Designing an antibody Fv against a DUF1858 protein

The target is a DUF1858 domain-containing protein from Thermotogota.

Target sequence: MISKNMPIPEIVDRYPFLIDFFLKKGIKLMVCGDVLWGTLEEEVNRQGKSEELDSIIKEANQIIQEKGSSGRTYLDLGGRNDG

Starting Fv, numbered sequentially along each chain: VH: QVQLVQSGAEVKKPGASVKVSCKASGYIIANHAVNWMRQAPGQGLEWMGWIRLSLGLTKYADKFQGRVTFTLDTSISTAYMELSRLRSDDTAVYYCARIYTSEEGGFAYWGQGTLVTVSS VL: DVVMTQSPLSLPVTLGQPASISCRSSQSLGDNPENTELHWYLQKPGQSPQLLIYKVSNRASGVPDRFSGSGSGTDFTLKISRVEAEDVGVYYCMQEEVYYATFGQGTKLEIK

Modelled complex:
Amino acid sequence: MISKNMPIPEIVDRYPFLIDFFLKKGIKLMVCGDVLWGTLEEEVNRQGKSEELDSIIKEANQIIQEKGSSGRTYLDLGGRNDG
Amino acid sequence: QVQLVQSGAEVKKPGASVKVSCKASGYIIANHAVNWMRQAPGQGLEWMGWIRLSLGLTKYADKFQGRVTFTLDTSISTAYMELSRLRSDDTAVYYCARIYTSEEGGFAYWGQGTLVTVSS
Amino acid sequence: DVVMTQSPLSLPVTLGQPASISCRSSQSLGDNPENTELHWYLQKPGQSPQLLIYKVSNRASGVPDRFSGSGSGTDFTLKISRVEAEDVGVYYCMQEEVYYATFGQGTKLEIK
């Protein structure tokens, strides 16, 4: 589970699949492989997304529960295509 | 103070591979991504990708996917870039770099560069 | 991927005169400088690139105040209020995203 006062490095370490989830919401958790620091709330405020944060966290926690406790997954996506 | 020191110049034939090292001091290398760039003679800078060991993540620019490999040996604080199936247009100076901080951004720390010359 | 386009590519300048370099991105990089990963580098002859300006307008440590950066969205500018001989080199803009970075083509500044 994540919360708005959780440090971003902890979020990325425990749930690396949330990097893409937050990016699709317009929230960056890292830049060229270097993870932003501070709490999720602090960084989202800097990025101007504060009003959406509670609903985004709720959705993120639902994704975490759907993936279960299968442990960390390495993300080597070479040539990442997201659009 | 943060320093990145690279291996010396290399001369290779087409079809060979090259492995460039980047030794870090002044910080724990696993705690930051190591980015790689190159610069052909008289040309601009080109981003190649990064490795972040603590996240178990590696990203390669599409142009180099399948030919480049980044590795890192924390016991000697050294990152490596290996480029295979070399062509003459791979002749370039290769750089490793690290950002200042994620709050301030930008590549503040650069290695001195490693000239790789590919000629027949 | 975001493409960065610099102009001019060659910039001859008289000592003591101002200089201006443009960088344009193919997609908006945002309007808030705290969120805009647009950076400028100077590569002096024979040297590695050095960080000059980070996040649009912040001078890196040791960079003289005659250098300034500005812009938002897709248009960014580096200005030198009075060019000195030590400013010779190639200037690059760069943007960073979550997974990748891209450089502009470079602007070679020379004293004419």

All structures and binding changes described here are computed predictions, not experimental observations.

What happens with methionine in place of light Glu96, which rests against target Val31 and Cys32?

Prediction: The mutant ranks better and becomes the parent sequence, on which further swaps are made. The pose shifts, with methionine touching the same residues. An uncharged side chain probably suits this nonpolar patch better than a carboxylate.

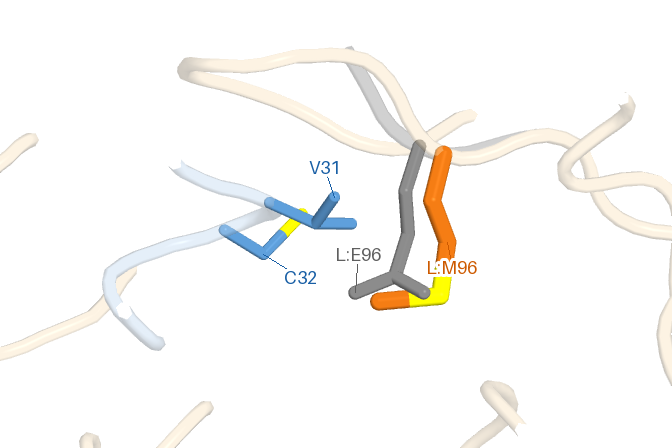
Methionine in place of light Glu96 beside target Val31 and Cys32, with the old side chain gray, the new one orange and target residues blue. The close-ups each come from a single predicted structure, whose polar contacts are dashed; the discussion ignores those that don't recur across predictions.

What about lysine in place of heavy Leu57, which grazes target Ile19, and tyrosine in place of heavy Ser102, which touches target Leu36?

Prediction: The ranking is about the same, and the parent sequence stays. Lysine finds no lasting partner, while tyrosine reaches target Trp37 as well as Leu36. Hydrogen bonds lost elsewhere, to the backbone of target Gly33 and Arg46, may offset that gain.

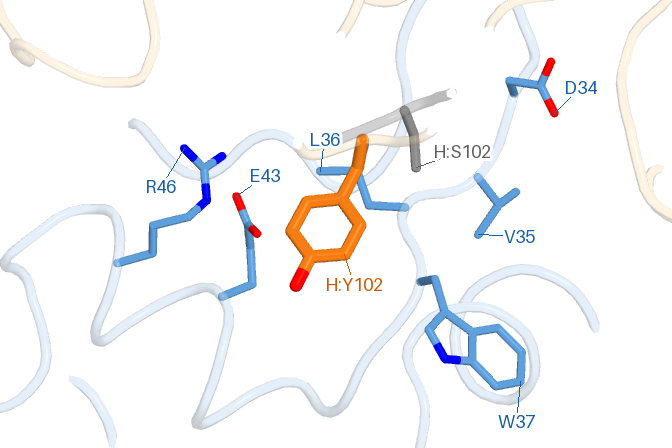
Tyrosine in place of heavy Ser102, near target Leu36 and Trp37.

How does the design respond to proline in place of heavy Thr101, which has no stable target contact?

Prediction: It ranks about level, so the swap is dropped. The pose shifts and heavy Ile99 meets target Cys32, but proline only brushes target Trp37, perhaps too lightly to matter.

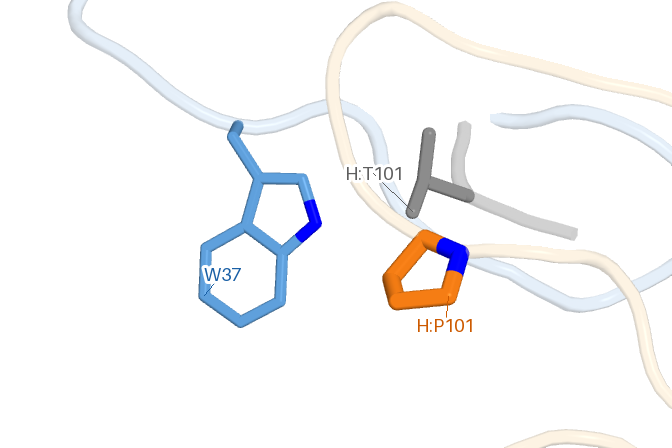
Proline in place of heavy Thr101, near target Trp37.

Heavy Arg52 forms a salt bridge with target Asp34 and hydrogen-bonds to the target Gly33 backbone, while heavy Ile99 lies against that same aspartate. What follows from leucine in place of Arg52 and glycine in place of Ile99?

Prediction: This pair ranks better and is carried forward. Leucine only skims target Gly33 and Val35, and glycine hardly meets Asp34. In the shifted pose, heavy Trp47 reaches target Cys32. Less bulk may let the target loop settle differently, though neither swap can be credited alone.

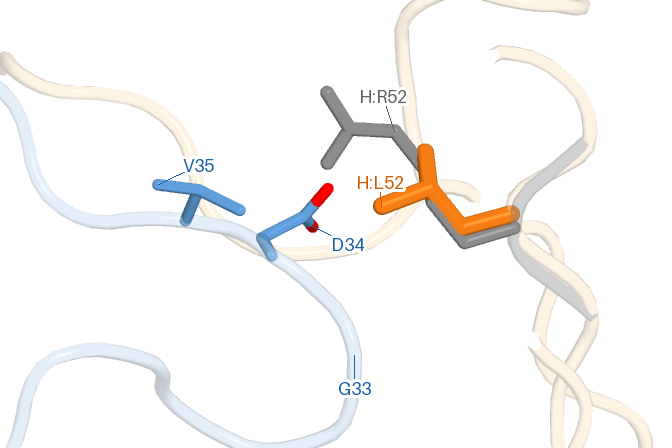
Leucine in place of heavy Arg52, beside target Gly33, Asp34 and Val35.

Heavy Leu52 skims target Gly33 and Val35, heavy Ser102 now touches target Trp37, and light Gly30 has no regular target partner. What comes of asparagine in place of Leu52, tyrosine in place of Ser102 and serine in place of Gly30?

Prediction: The mutant ranks better, and all three swaps enter the parent sequence. Asparagine hydrogen-bonds to the target Gly33 backbone, tyrosine leans on target Arg46, and serine stays unengaged. Light Val98 also gains a backbone bond with Gly33. Closer pairing with this loop may explain the result.

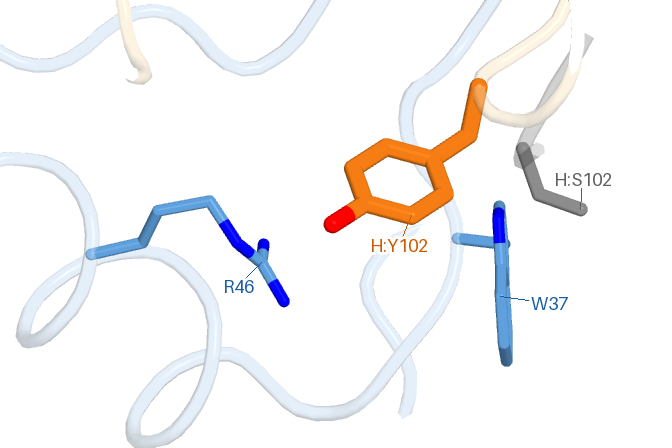
Tyrosine in place of heavy Ser102, with target Trp37 and Arg46.

Heavy Ala33 touches target Gly33 and bonds through its backbone to Asp34. Light Val98 contacts target Leu23, Lys28 and Met30 and pairs with the backbone of Cys32 and Gly33. What about glycine in place of Ala33 and proline in place of Val98?

Prediction: The result ranks far worse. Those backbone bonds survive, but glycine loses its packing with target Gly33, proline misses Lys28, and heavy Trp50 leaves Met30. Side-chain fit seems to matter alongside backbone pairing.

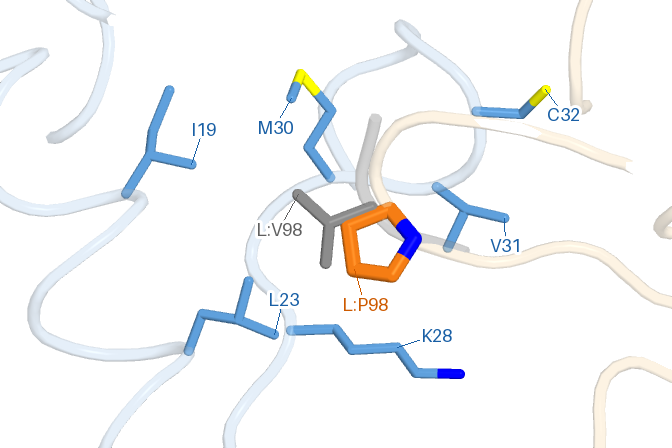
Proline in place of light Val98, near target Leu23, Lys28 and Met30.

Light Glu97 forms a salt bridge with target Lys28 and a backbone bond with Cys32, which light Tyr100 grazes. Light Tyr99 lies against target Ile19, Asp20 and Met30, hydrogen-bonding to Asp20. What happens with tyrosine in place of Glu97, serine in place of Tyr99 and valine in place of Tyr100?

Prediction: Together they rank far worse. The backbone bond remains, but the salt bridge goes, and serine and valine merely brush target Cys32. Losing the charge pair and the ring at light 99 is the likely cost.

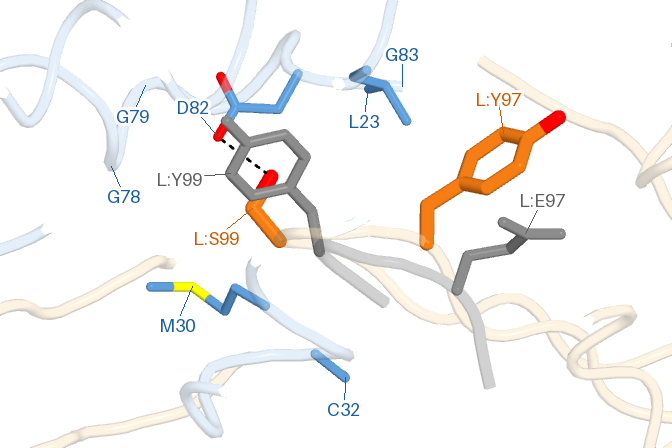
Serine in place of light Tyr99 and tyrosine in place of light Glu97, near target Leu23, Met30 and Cys32.

What about phenylalanine in place of heavy Asn35, which grazes target Cys32, and arginine in place of light Tyr99, the partner of target Ile19, Asp20 and Met30?

Prediction: This mutant ranks far worse, although phenylalanine sits against target Cys32 and arginine forms a salt bridge with Asp20. These gains apparently cannot replace the tyrosine's packing and the bridge from light Glu97 to target Lys28, which also breaks.

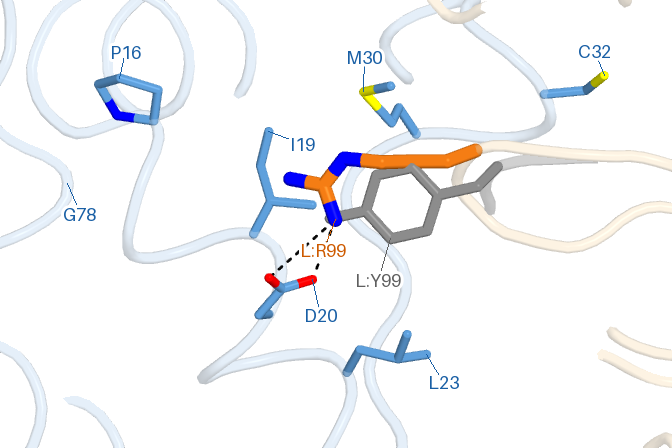
Arginine in place of light Tyr99, near target Ile19, Asp20 and Met30.

Heavy Lys59 makes faint contact with target Gly79 and Arg80. How does aspartate in place of Lys59 fare, combined with histidine in place of light Tyr99 at target Ile19, Asp20 and Met30?

Prediction: It ranks far worse than the parent sequence. Aspartate forms a salt bridge with target Arg80, but the pose shifts and histidine only skims Leu23, Cys32 and Arg80. Light Glu97 loses its backbone bond too. The smaller, more polar ring probably cannot fill the tyrosine's site.

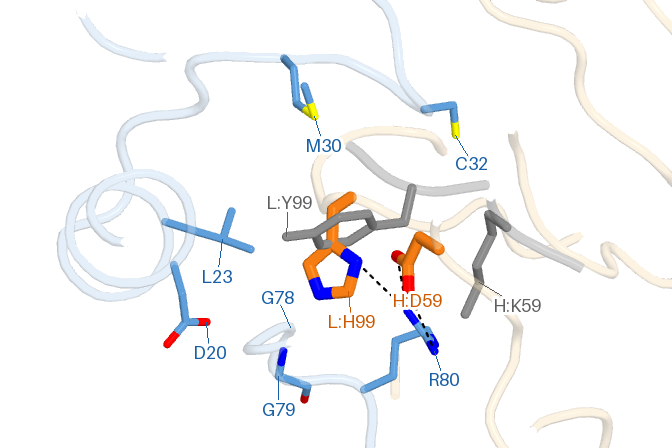
Histidine in place of light Tyr99 and aspartate in place of heavy Lys59, with target Asp20, Leu23 and Arg80.

Heavy Trp50 covers target Met30, Cys32 and Gly33. Light Asn32 and Asn35 hydrogen-bond to the target Arg46 backbone, and Asn35 also touches Gln47. What results from aspartate in place of Trp50, glutamate in place of Asn32 and tryptophan in place of light Asn35?

Prediction: The ranking is far worse. In a shifted pose, the new tryptophan keeps its predecessor's contacts and adds target Lys28 and Leu36. However, aspartate scarcely reaches Cys32 and Gly33, and glutamate only grazes Gln47. Trading a broad ring for a charge beside nonpolar residues is a plausible cause.

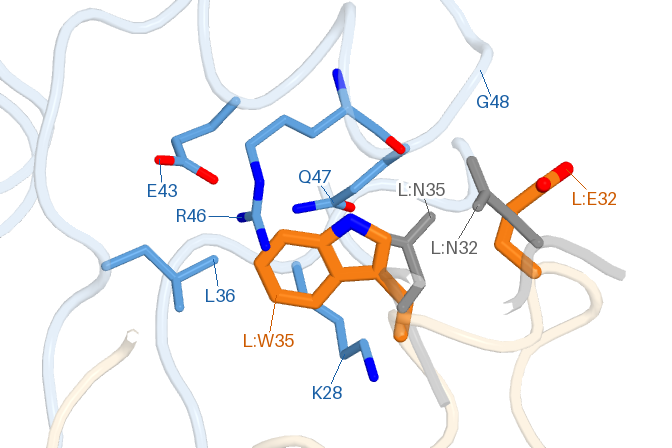
Tryptophan in place of light Asn35 and glutamate in place of light Asn32, near target Lys28, Arg46 and Gln47.

Light Asn35 meets target Arg46 and Gln47, while light Glu97 and Val98 both engage target Lys28 and the Cys32 backbone. What about glutamate in place of Asn35, arginine in place of Glu97 and leucine in place of Val98?

Prediction: The combination ranks far worse. Arginine and leucine keep their backbone bonds but lose target Lys28, and glutamate makes only glancing contacts. Light Tyr99 also loses packing with target Ile19 and Asp20. Reversing the charge that faces a lysine probably contributes.

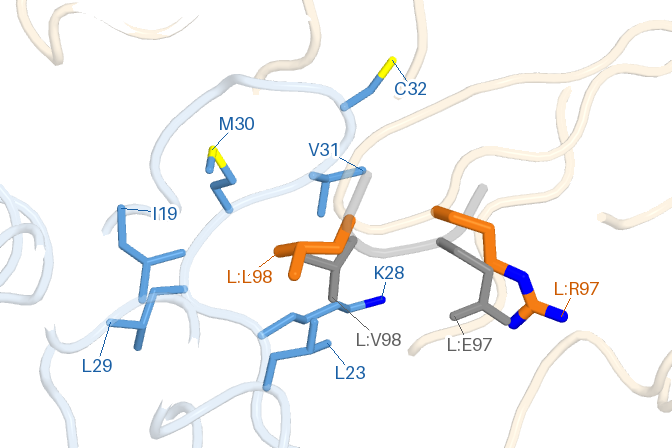
Leucine in place of light Val98 and arginine in place of light Glu97, near target Leu23, Lys28 and Met30.

What happens with phenylalanine in place of light Glu37, which touches target Val31, and threonine in place of light Tyr99, which contacts target Ile19, Asp20 and Met30?

Prediction: The pair ranks far worse. Phenylalanine keeps target Val31 and adds Lys28, while threonine touches Leu77 instead of the tyrosine's partners. Light Asn35 loses its bond to target Arg46. The missing tyrosine is again the likeliest reason.

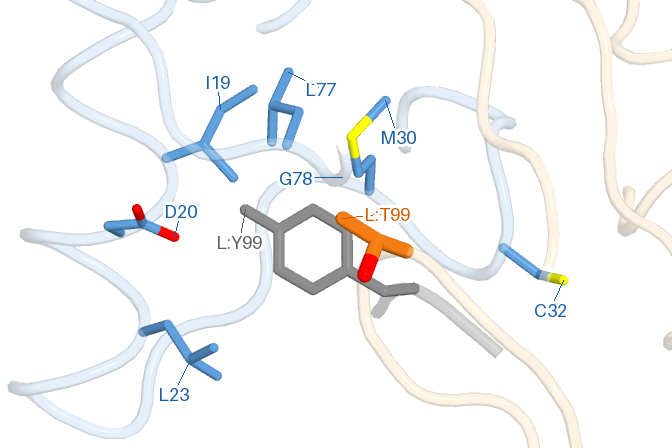
Threonine in place of light Tyr99, with target Ile19, Asp20, Met30 and Leu77.

Heavy Asn52 and light Asn35 hydrogen-bond to the target backbone at Gly33 and Arg46, respectively. What follows from arginine in place of Asn52 and aspartate in place of Asn35?

Prediction: This mutant ranks worse, despite new salt bridges from arginine to target Asp34 and from aspartate to target Arg46. Arginine keeps the Gly33 bond, but aspartate loses the bond to the Arg46 backbone and lies near target Glu43. That repulsion, with packing lost elsewhere, may outweigh the bridges.

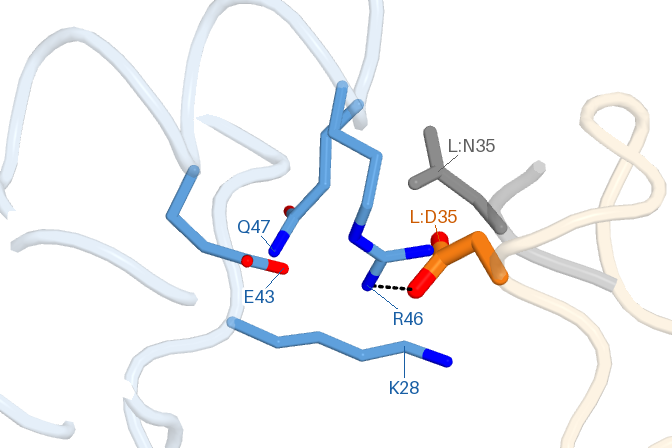
Aspartate in place of light Asn35, near target Glu43, Arg46 and Gln47.

Heavy Thr101, heavy Glu104 and light Ser30 have no lasting target contacts. What about valine in place of Thr101, threonine in place of Glu104 and glycine in place of Ser30?

Prediction: The ranking is essentially unchanged, and the parent sequence stays. Heavy Tyr102 moves from target Arg46 to Leu36, and light Asn32 loses its bond to Arg46. The new residues remain off the target, which probably explains the tolerance.

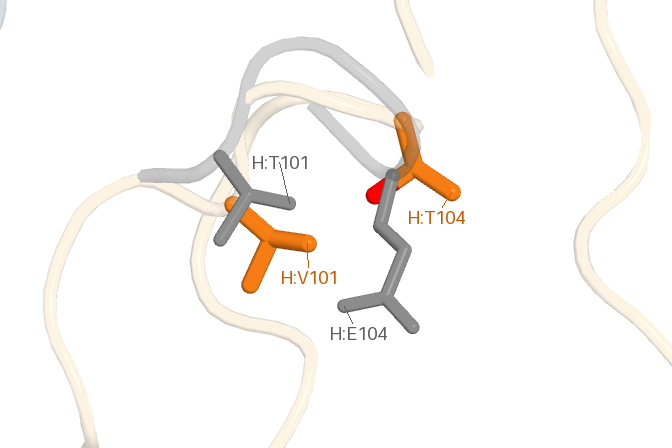
Valine in place of heavy Thr101 and threonine in place of heavy Glu104, with no target residue close enough to show.

Heavy Asn52 bonds to target Gly33, heavy Tyr102 leans on target Arg46, and light Ala101 brushes target Cys32. What comes of tyrosine in place of Asn52, isoleucine in place of Tyr102 and tyrosine in place of Ala101?

Prediction: The mutant ranks far worse. Its placement on the target is too uncertain for contacts to explain why, so crowding by the new rings is only a guess.

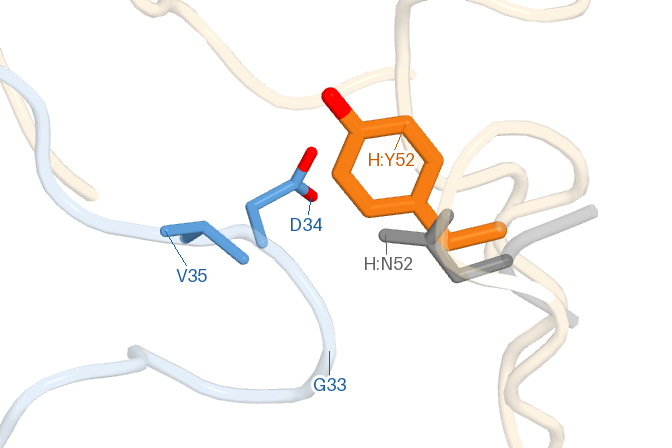
Tyrosine in place of heavy Asn52, laid onto the parent's pose beside target Gly33, Asp34 and Val35.

The best design overall is the fifth mutant, which ranks far better than the start and has a confidently predicted interface. It carries heavy Asn52, Gly99 and Tyr102 with light Ser30 and Met96.

Final sequence: VH: QVQLVQSGAEVKKPGASVKVSCKASGYIIANHAVNWMRQAPGQGLEWMGWINLSLGLTKYADKFQGRVTFTLDTSISTAYMELSRLRSDDTAVYYCARGYTYEEGGFAYWGQGTLVTVSS VL: DVVMTQSPLSLPVTLGQPASISCRSSQSLSDNPENTELHWYLQKPGQSPQLLIYKVSNRASGVPDRFSGSGSGTDFTLKISRVEAEDVGVYYCMQMEVYYATFGQGTKLEIK

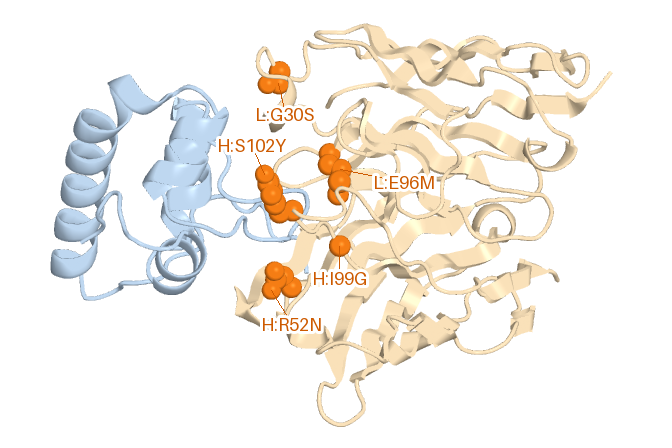
The final complex, with the target pale blue, the binder pale orange and side chains that differ from the start as orange spheres.

What does this target want from a binder? The predictions favor a largely nonpolar cradle around target Met30 to Gly33, formed by heavy Trp47, Trp50 and Tyr100 with light Met96, the only improvement tested alone. Hydrogen bonds to that loop's backbone come from light Glu97, light Val98 and a compact, neutral asparagine at heavy 52.

On the light chain, they also favor an acid at 97 facing target Lys28, valine at 98, tyrosine at 99 against target Ile19, Asp20 and Met30, and asparagine at 35 beside target Arg46. These preferences are inferred from combined swaps. The predictions argue against replacing light Tyr99 or heavy Trp50, and against giving up close packing and backbone bonds for new salt bridges.